Mutating an antibody Fv against a DUF3263 domain-containing protein

The binder covers a mostly helical surface of a DUF3263 domain-containing protein from Blastococcus sp. CCUG 61487. It spans the N-terminal helix, whose acidic start gives way to basic and aromatic side chains, and the end of a neighbouring helix with its adjoining loop.

Target sequence: MADEDHAILRFADQWWRTPGAKEVAIVDQFGITPTRFYQRLAHLIRQPAAAAAEPVLVHRLQRILARRQARRHHTTGGQR

Starting heavy (HC) and light (LC) chains: VH: EVQLVQSGAEVKKPGASVKVSCKASGYTFTNDLMHWVRQAPGQGLEWMGRINLDDGDANYAQKFQGRVTMTRDTSISTAYMELSRLRSDDTAVYYCARFQLYYWGQGTLVTVSS VL: QSVLTQPPSVSEAPRQRVTISCSGSSSNFGSSNFHWYQQLPGKAPKLLIYYNNSRPAGVSDRFSGSKSGTSASLAISGLQSEDEADYYCAALILFTRHEVFGGGTKLTVL

Co-folded model of the target and the binder:
């Protein structure tokens, strides 16, 4: 797994005081939008190399992204 | 493979300006930041600032605000750092680095002497 | 003078373990992640540890990192002569969005 991809994985699992602080840090540390960051992260965690290198982290990130996608779908429907 | 190749060593007089280039290859040039870090002889690493390679937005360390300008030319995958009003304590090796200071250029020695 | 404090030097015998400390204020670094760089004589810095405890590809597992509050530690086990280098910690101050390096620690293997 490329070091660039590994850094994305490790950043994604870091604790942030607020979601806004994380998104500012994404722009400031990677130079991309949060939307593009999460698109790259979603692609990355489906790759066998990522799961082989960081199986626990990838599983945790898959859960985090599934909740993020569920919130976006629910905000259009007004559900919890 | 990622490579950052910097321009050659420079000798400058006090009061002049220097512009160091950093050409990137082996990695998408945009969608990243380029950092500039210097190191005076026998001293530690000193972060100067960084530029967003997509939109050109730069953030400079307070010490260099007003003297440093960071730019890039995406058509040739090259970033630049210009330091003006040079003085002798600006003598240092200047490094470019990208991807959260993961990949480093070879360094450019800038000597400021009268 | 850096706002991240490292000892100026450390030394230890071959095959032993050494730690290098890095500390900063809670106001600047309470939420920061710490990175470590190795600089061999005459060379550019090389990333050794990122996000407190992650190793890049090609970095030996003899190197490890940890964080406690606003302090970070780099540990090097099984010391070898090629480990003689300067070591820098670094962190982002989130409030200013500036990167900061520690003052550096010279490691001597006796």
């Amino acid at each position: 797994m490329a070091d660039e991809d590994h850094a994305i994985l490790r950043f994604a699992d870091q604790w942030w005081r607020t979601p806004g602080a994380k998104e500012v840090a994404i722009v400031d540390q990677f130079g991309i939008t949060p939307t593009r960051f999460y698109q790259r992260l979603a692609h990355l965690i489906r790759q066998p190399a990522a799961a082989a290198a960081e199986p626990v982290l990838v599983h945790r990130l898959q859960r985090i992204l599934a909740r993020r996608q569920a919130r976006r779908h629910h905000t259009t429907g007004g559900q919890r | 493979e990622v490579q950052l190749v910097q321009s050659g060593a420079e000798v400058k007089k006090p009061g002049a300006s220097v512009k160091v280039s950093c050409k990137a290859s082996g990695y998408t040039f945009t969608n990243d930041l380029m950092h500039w870090v210097r190191q005076a002889p026998g001293q530690g690493l000193e972060w100067m600032g960084r530029i967003n390679l997509d939109d050109g937005d730069a953030n400079y360390a307070q010490k260099f605000q007003g003297r440093v300008t960071m730019t890039r030319d995406t058509s040739i995958s090259t970033a630049y750092m210009e330091l003006s009003r040079l003085r002798s304590d600006d003598t240092a090796v200047y490094y470019c680095a990208r991807f959260q200071l993961y990949y480093w250029g070879q360094g450019t020695l800038v000597t400021v002497s009268s | 003078q850096s706002v991240l404090t490292q000892p100026p030097s450390v030394s230890e015998a071959p095959r032993q373990r050494v730690t290098i400390s890095c500390s900063g204020s809670s106001s600047n670094f309470g939420s920061s992640n710490f990175h470590w760089y190795q600089q061999l004589p005459g060379k550019a810095p090389k990333l050794l540890i990122y996000y407190n405890n992650s190793r890049p590809a090609g970095v030996s597992d003899r190197f490890s990192g940890s964080k406690s509050g606003t302090s970070a530690s780099l540990a090097i086990s099984g010391l070898q002569s090629e480990d003689e280098a300067d070591y820098y910690c670094a962190a982002l101050i989130l409030f200013t969005r500036h990167e900061v390096f520690g003052g550096g620690t010279k490691l001597t293997v006796l």

Every structure and outcome here is computed, with effects inferred by comparing predicted interfaces, and nothing is measured. Numbering is sequential along each chain, and residues without an HC or LC label belong to the target. Each mutant is built on the incumbent, the best design so far, and compared with it.

1. Q: True or false: mutating HC tyrosine 102 to asparagine, LC alanine 57 to methionine and LC arginine 97 to tyrosine weakens predicted binding. A: True. The first two positions originally meet Asp3, while LC Arg97 in CDR-L3 forms a salt bridge with Asp28 that tyrosine cannot reproduce. The mutant has no reliable pose, so the cause is uncertain.

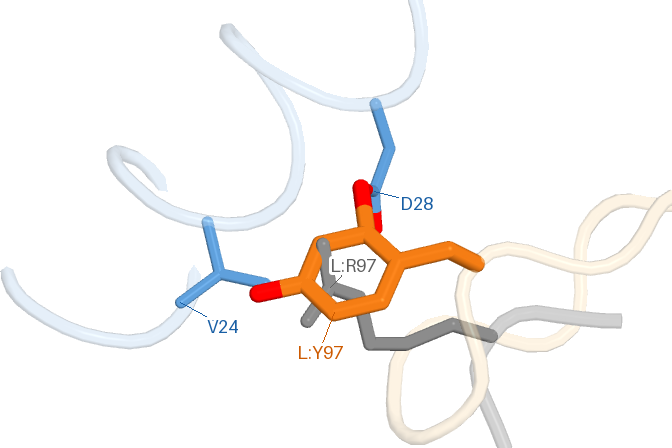
LC arginine 97 to tyrosine near Val24 and Asp28, with the old side chain gray, the new one orange and target residues blue. Throughout, dashed lines are the polar contacts of just the one model drawn; the discussion ignores those that don't recur across predictions.

2. Q: In your opinion, do LC asparagine 33 to aspartate, LC leucine 92 to methionine and LC leucine 94 to valine push predicted affinity up or down? A: Down. In the incumbent these CDR-L1 and CDR-L3 residues rest against Gln14, Gln29 and Trp16, respectively. Added charge or altered hydrophobic shapes may spoil that fit, but the mutant's placement is too uncertain to tell.

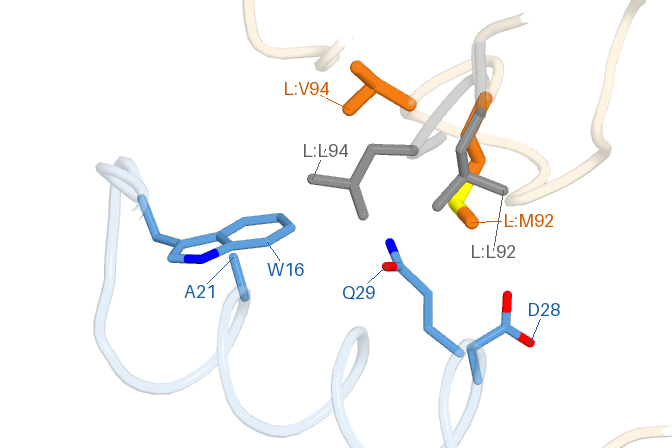
LC leucine 94 to valine and leucine 92 to methionine, overlaid on the incumbent's pose near Trp16 and Gln29.

3. Q: How does a mutant with HC tyrosine 27 to phenylalanine, HC phenylalanine 99 to isoleucine and LC leucine 94 to methionine stack up? A: Behind the incumbent on predicted binding, with no dependable pose. HC Tyr27 originally contacts Glu4, HC Phe99 covers Glu4 and Ala7, and LC Leu94 meets Trp16. Isoleucine may be a poor substitute for a flat ring against the helix.

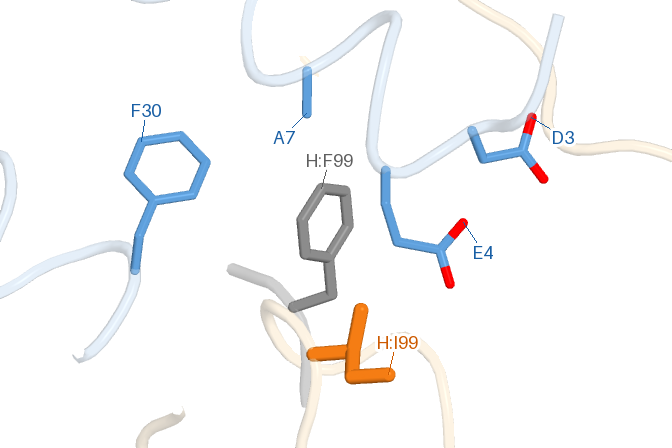
HC phenylalanine 99 to isoleucine near Glu4, Ala7 and Phe30.

4. Q: Would a mutant with LC serine 54 to valine outcompete the incumbent? A: Yes, by a wide predicted margin, and it becomes the incumbent. This CDR-L2 position gives up a hydrogen bond to Arg10 but now nestles against both His6 and Arg10. Valine plausibly suits the histidine ring and the arginine's hydrocarbon stem. Elsewhere, hydrogen bonds form to Gln14 and Asp3, while one to Gln29 disappears.

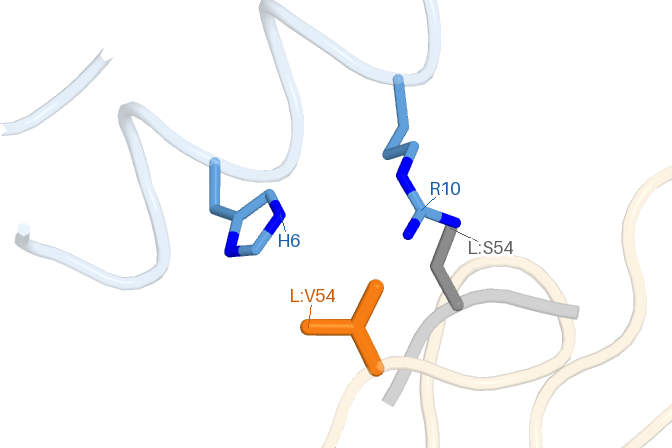
LC serine 54 to valine beside His6 and Arg10.

5. Q: Where does HC aspartate 32 to serine land relative to the incumbent? A: Far below it in predicted affinity. Either side chain only grazes Phe30 and Gly31, so direct contacts explain little. HC Gln100 loses its packing against Phe30, hinting that this CDR-H1 aspartate helps position the surrounding loops.

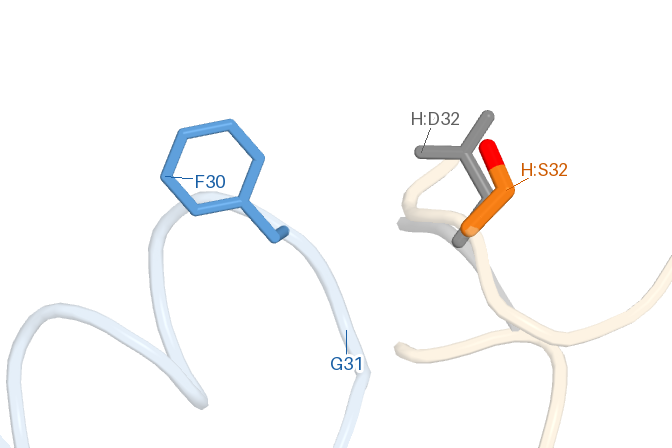
HC aspartate 32 to serine beside Phe30 and Gly31.

6. Q: Can you tell me whether LC asparagine 33 to arginine, LC asparagine 53 to glutamine and LC leucine 94 to glycine improve or worsen binding? A: They worsen predicted binding greatly, leaving no credible pose. The incumbent's asparagines hydrogen-bond to Gln14 and Arg10, respectively, and its leucine brushes Gln14. Longer side chains may overshoot those partners, and arginine brings positive charge near Arg10.

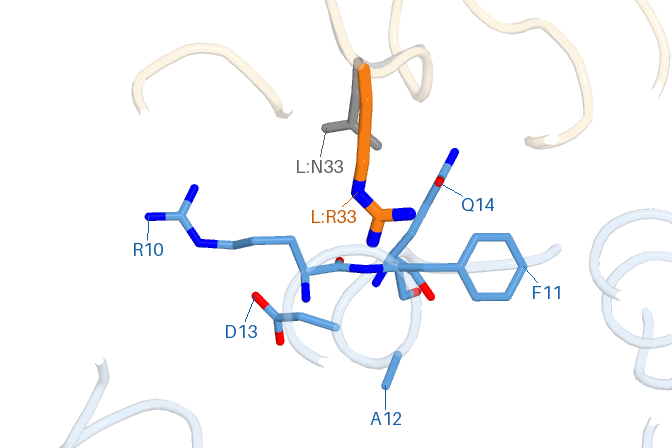
LC asparagine 33 to arginine, overlaid on the incumbent's pose near Arg10, Phe11 and Gln14.

7. Q: True or false: LC asparagine 33 to histidine with LC leucine 94 to alanine binds less tightly than the incumbent. A: True, far less tightly in the model. Histidine lies against Gln14 without the asparagine's hydrogen bond, and alanine makes no lasting target contact. Either loss could loosen this edge of the interface.

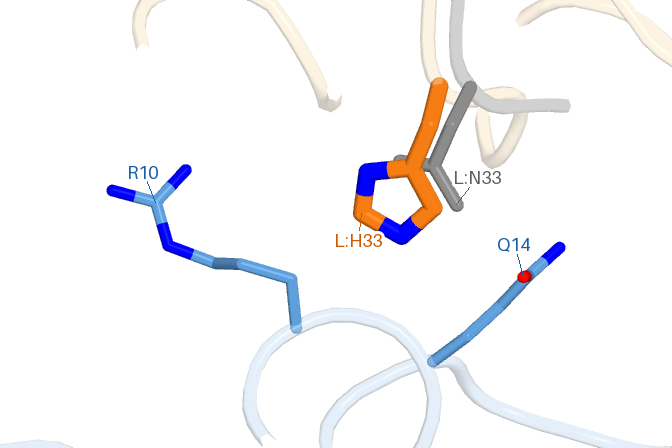
LC asparagine 33 to histidine near Arg10 and Gln14.

8. Q: Would you expect HC aspartate 32 to tyrosine, HC aspartate 54 to tyrosine and HC phenylalanine 99 to asparagine to move affinity up or down? A: Down, by prediction. The new tyrosines engage little or nothing, and HC Asn99 only skims Gln29 and Phe30 where phenylalanine covered Asp3 and Glu4. A new salt bridge from HC Arg98 to Glu4 apparently cannot make up for the lost packing.

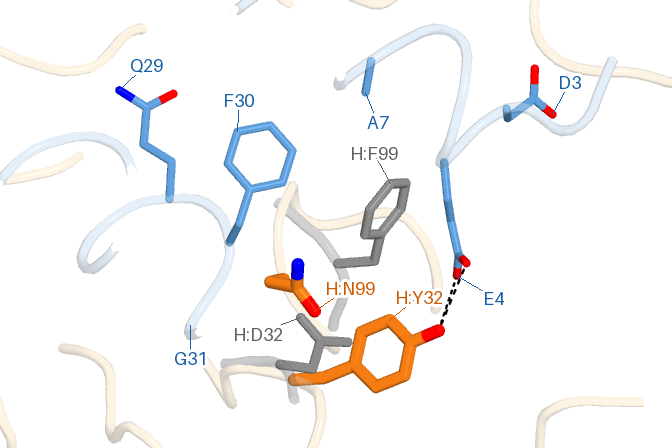
HC phenylalanine 99 to asparagine and aspartate 32 to tyrosine near Asp3, Glu4, Gln29 and Phe30.

9. Q: How does HC asparagine 31 to aspartate with LC valine 54 to aspartate compare with the incumbent? A: Its predicted binding is far behind, and its pose is unresolved. HC Asn31 rests on Ile32 in the incumbent, and LC Val54 on His6 and Arg10. Despite nearby target arginines, carboxylates may be costly to bury at these packing sites.

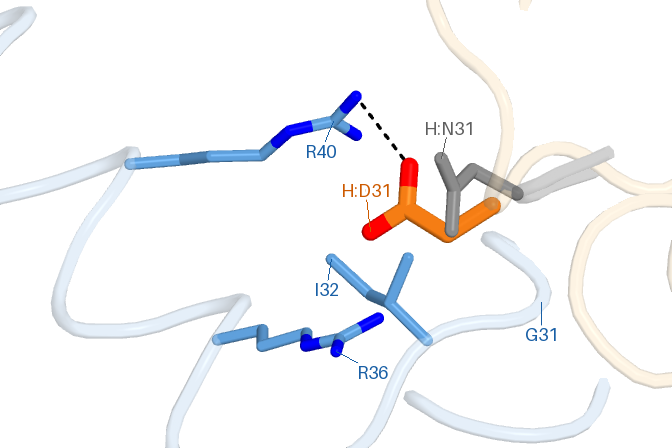
HC asparagine 31 to aspartate near Ile32, Arg36 and Arg40.

10. Q: Would a mutant with HC leucine 33 to arginine, HC phenylalanine 99 to leucine and LC arginine 55 to valine outcompete the incumbent? A: No, it is predicted to lose heavily, with no trustworthy pose. HC Leu33 normally fits against Gln29, Phe30 and Gly31, where a long charged chain may not. The mutant also removes the ring covering Asp3 and Glu4, and a positive charge near Asp3.

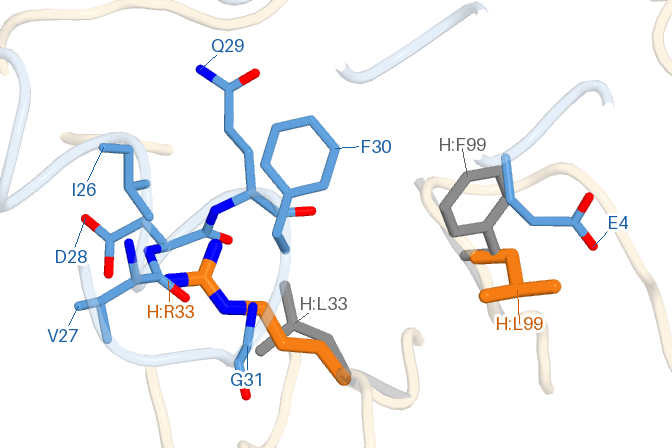
HC leucine 33 to arginine and phenylalanine 99 to leucine, overlaid on the incumbent's pose near Glu4, Gln29, Phe30 and Gly31.

11. Q: Where do HC phenylalanine 99 to tyrosine, HC tyrosine 102 to glutamine and LC tyrosine 50 to glutamine land together? A: Far below the incumbent in predicted binding. All three original rings touch Asp3, and the framework residue LC Tyr50 also hydrogen-bonds to it and covers His6 and Ala7. Thinning this aromatic cluster could be costly, though the mutant's contacts cannot be established.

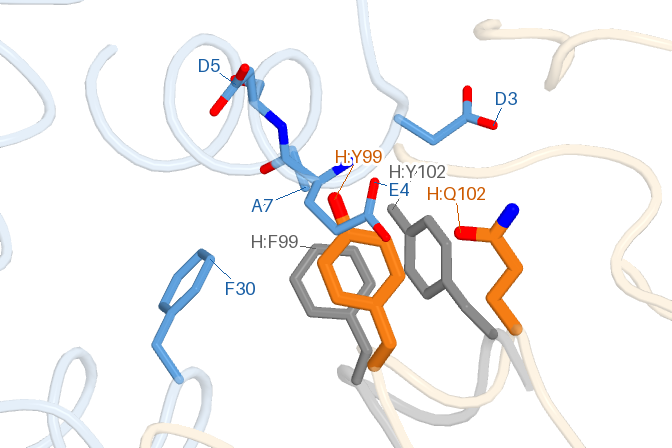
HC phenylalanine 99 to tyrosine and tyrosine 102 to glutamine, overlaid on the incumbent's pose near Asp3, Glu4 and Ala7.

12. Q: Do HC tyrosine 102 to methionine, HC tyrosine 103 to asparagine and LC tyrosine 51 to phenylalanine improve or worsen binding? A: They improve predicted binding, and all three pass into the new incumbent. HC Met102 still meets Asp3, and LC Phe51 keeps its contacts with Ala7, Arg10 and Phe11. HC position 103 loses its hydrogen bond to Glu4, which gains a salt bridge with HC Arg98. That exchange in CDR-H3 may help, but no mutation is tested alone.

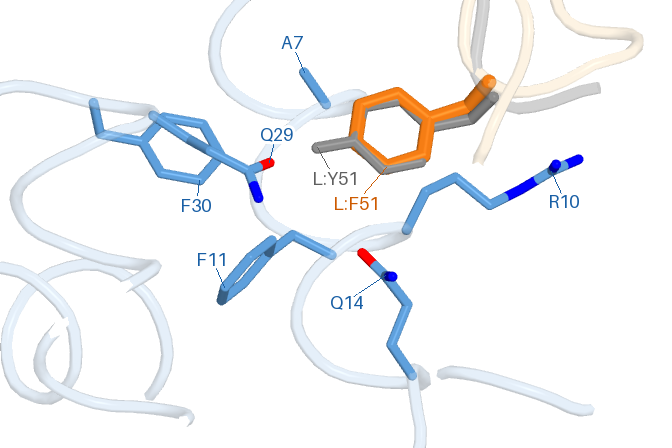
LC tyrosine 51 to phenylalanine beside Ala7, Arg10 and Phe11.

13. Q: True or false: HC asparagine 52 to glutamate lowers predicted affinity. A: True. This CDR-H2 position makes only glancing contact with Val27 and Gly31 before and after, so its contacts offer no clear reason. Negative charge near Asp28 may be unwelcome, and LC Phe51 also loses its backbone hydrogen bond to Arg10.

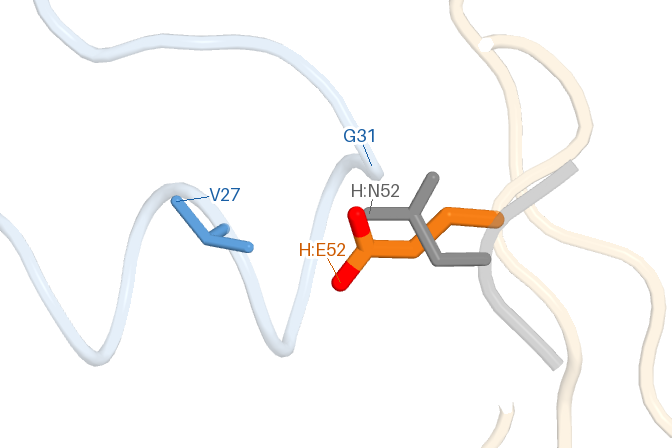
HC asparagine 52 to glutamate near Val27 and Gly31.

14. Q: What is your view of HC arginine 98 to leucine with LC tyrosine 50 to glutamine: does affinity go up or down? A: Sharply down in the prediction, with no convincing pose. Leucine cannot form the salt bridge to Glu4, and glutamine lacks the ring that covers Asp3, His6 and Ala7. Both changes probably loosen the hold on the helix's acidic start.

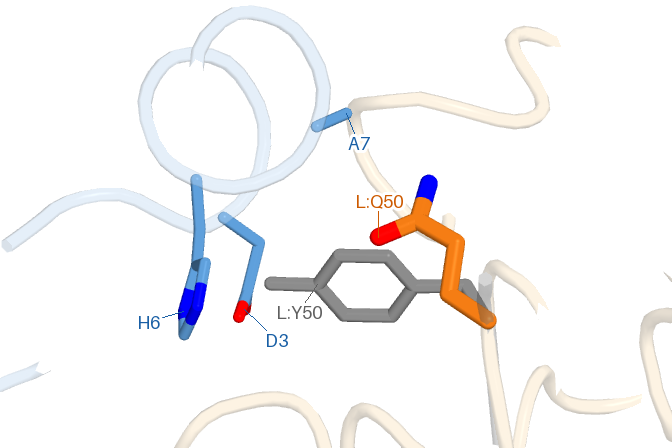
LC tyrosine 50 to glutamine, overlaid on the incumbent's pose near Asp3, His6 and Ala7.

15. Q: How does a mutant with LC asparagine 33 to leucine, LC proline 56 to arginine and LC alanine 57 to histidine measure up? A: Behind the incumbent in predicted binding. LC Arg56 forms a salt bridge with Asp3, but LC position 57 loses its backbone hydrogen bond there. LC Leu33 trades a hydrogen bond to Gln14 for packing against Phe11 and Gln14, and HC Arg50 loses its salt bridge to Asp28. The losses seem to outweigh the gains.

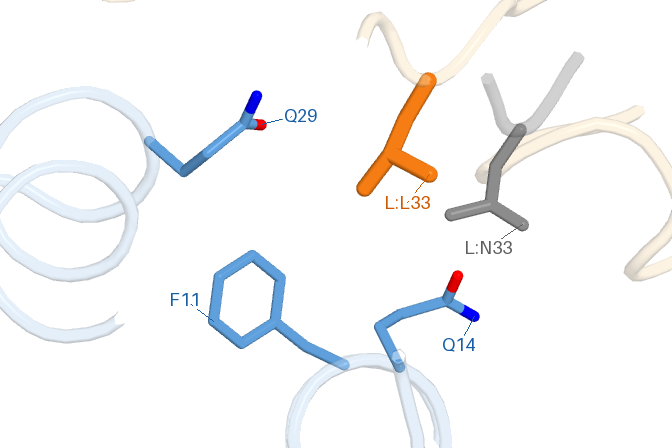
LC asparagine 33 to leucine beside Phe11 and Gln14.

16. Q: Would a mutant with HC leucine 33 to tyrosine, LC tyrosine 50 to aspartate and LC phenylalanine 51 to isoleucine outcompete the incumbent? A: No, it is predicted to fall far short and cannot be placed reliably. Tyrosine may crowd Gln29, Phe30 and Gly31. The LC mutations strip two rings from the N-terminal helix and introduce a charge likely to repel Asp3.

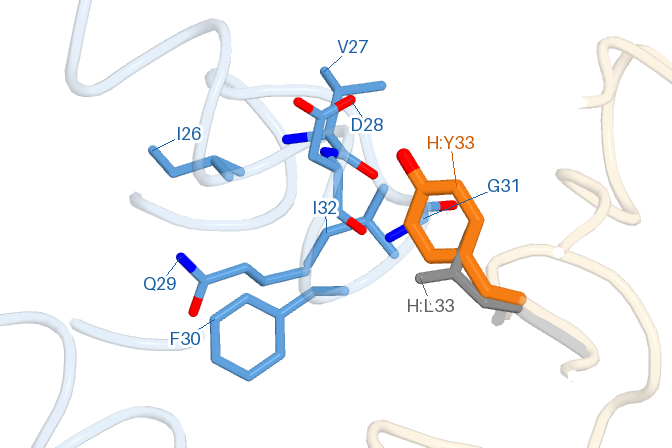
HC leucine 33 to tyrosine, overlaid on the incumbent's pose near Gln29, Phe30 and Gly31.

17. Q: Where does LC phenylalanine 51 to tyrosine with LC proline 56 to arginine land? A: Above the incumbent in predicted affinity, and both mutations are kept. The restored tyrosine makes the same contacts as phenylalanine. Where proline hardly reaches Asp3, arginine lies against it and forms a salt bridge, this time with LC Ala57 retained. That pairing is a plausible, though not isolated, source of the gain. Elsewhere, HC Asp32 gains a backbone hydrogen bond with Gly31, and LC Asn33 loses its bond to Gln14.

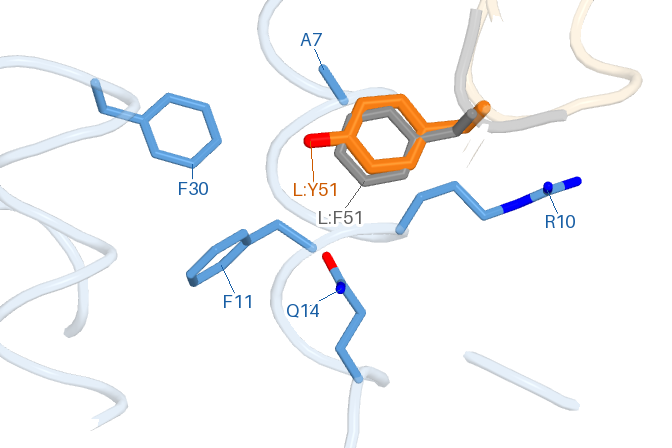
LC phenylalanine 51 to tyrosine beside Ala7, Arg10 and Phe11.

18. Q: Can you say whether HC arginine 50 to histidine with LC tyrosine 50 to asparagine improves or worsens binding? A: It worsens predicted binding. HC His50 still reaches Asp28, but through a hydrogen bond and packing in place of a salt bridge. LC Asn50 only brushes Ala7, giving up the hydrogen bonds to Asp3 and the packing along the helix, probably because it is too short.

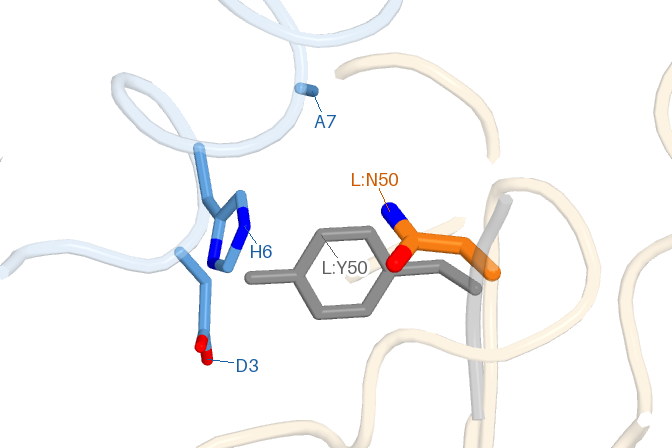
LC tyrosine 50 to asparagine near Asp3, His6 and Ala7.

The best design overall is mutant 17, predicted to bind far better than the start and with a confidently modelled interface. It carries HC Met102, HC Asn103, LC Val54 and LC Arg56.

Final sequences: VH: EVQLVQSGAEVKKPGASVKVSCKASGYTFTNDLMHWVRQAPGQGLEWMGRINLDDGDANYAQKFQGRVTMTRDTSISTAYMELSRLRSDDTAVYYCARFQLMNWGQGTLVTVSS VL: QSVLTQPPSVSEAPRQRVTISCSGSSSNFGSSNFHWYQQLPGKAPKLLIYYNNVRRAGVSDRFSGSKSGTSASLAISGLQSEDEADYYCAALILFTRHEVFGGGTKLTVL

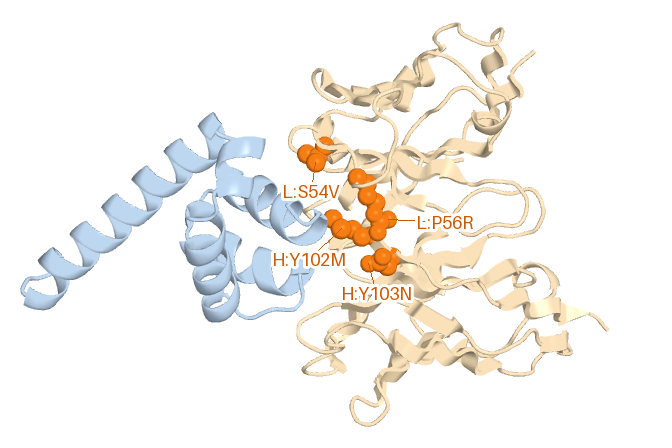
The final complex, with the target pale blue, the binder pale orange and side chains that differ from the start as orange spheres.

The predictions favor a binder that meets the target's acids with arginines: LC Arg56 at Asp3, HC Arg98 at Glu4, and HC Arg50 and LC Arg97 at Asp28. Along the N-terminal helix they favor tyrosine at LC 50, an aromatic ring at LC 51, phenylalanine at HC 99 and a compact hydrophobic residue at LC 54, the only gain traced to a single mutation. HC Leu33 suits the surface from Gln29 to Gly31, while LC Asn53 and the backbone of LC Ala57 supply hydrogen bonds to Arg10 and Asp3.

The predictions argue against serine at HC 32 and glutamate at HC 52, each tested alone. With less certainty, because the mutations come in groups, they also discourage replacing LC Tyr50, HC Phe99, LC Asn33 or LC Leu94, enlarging HC Leu33, and placing acidic side chains at LC 50 or LC 54.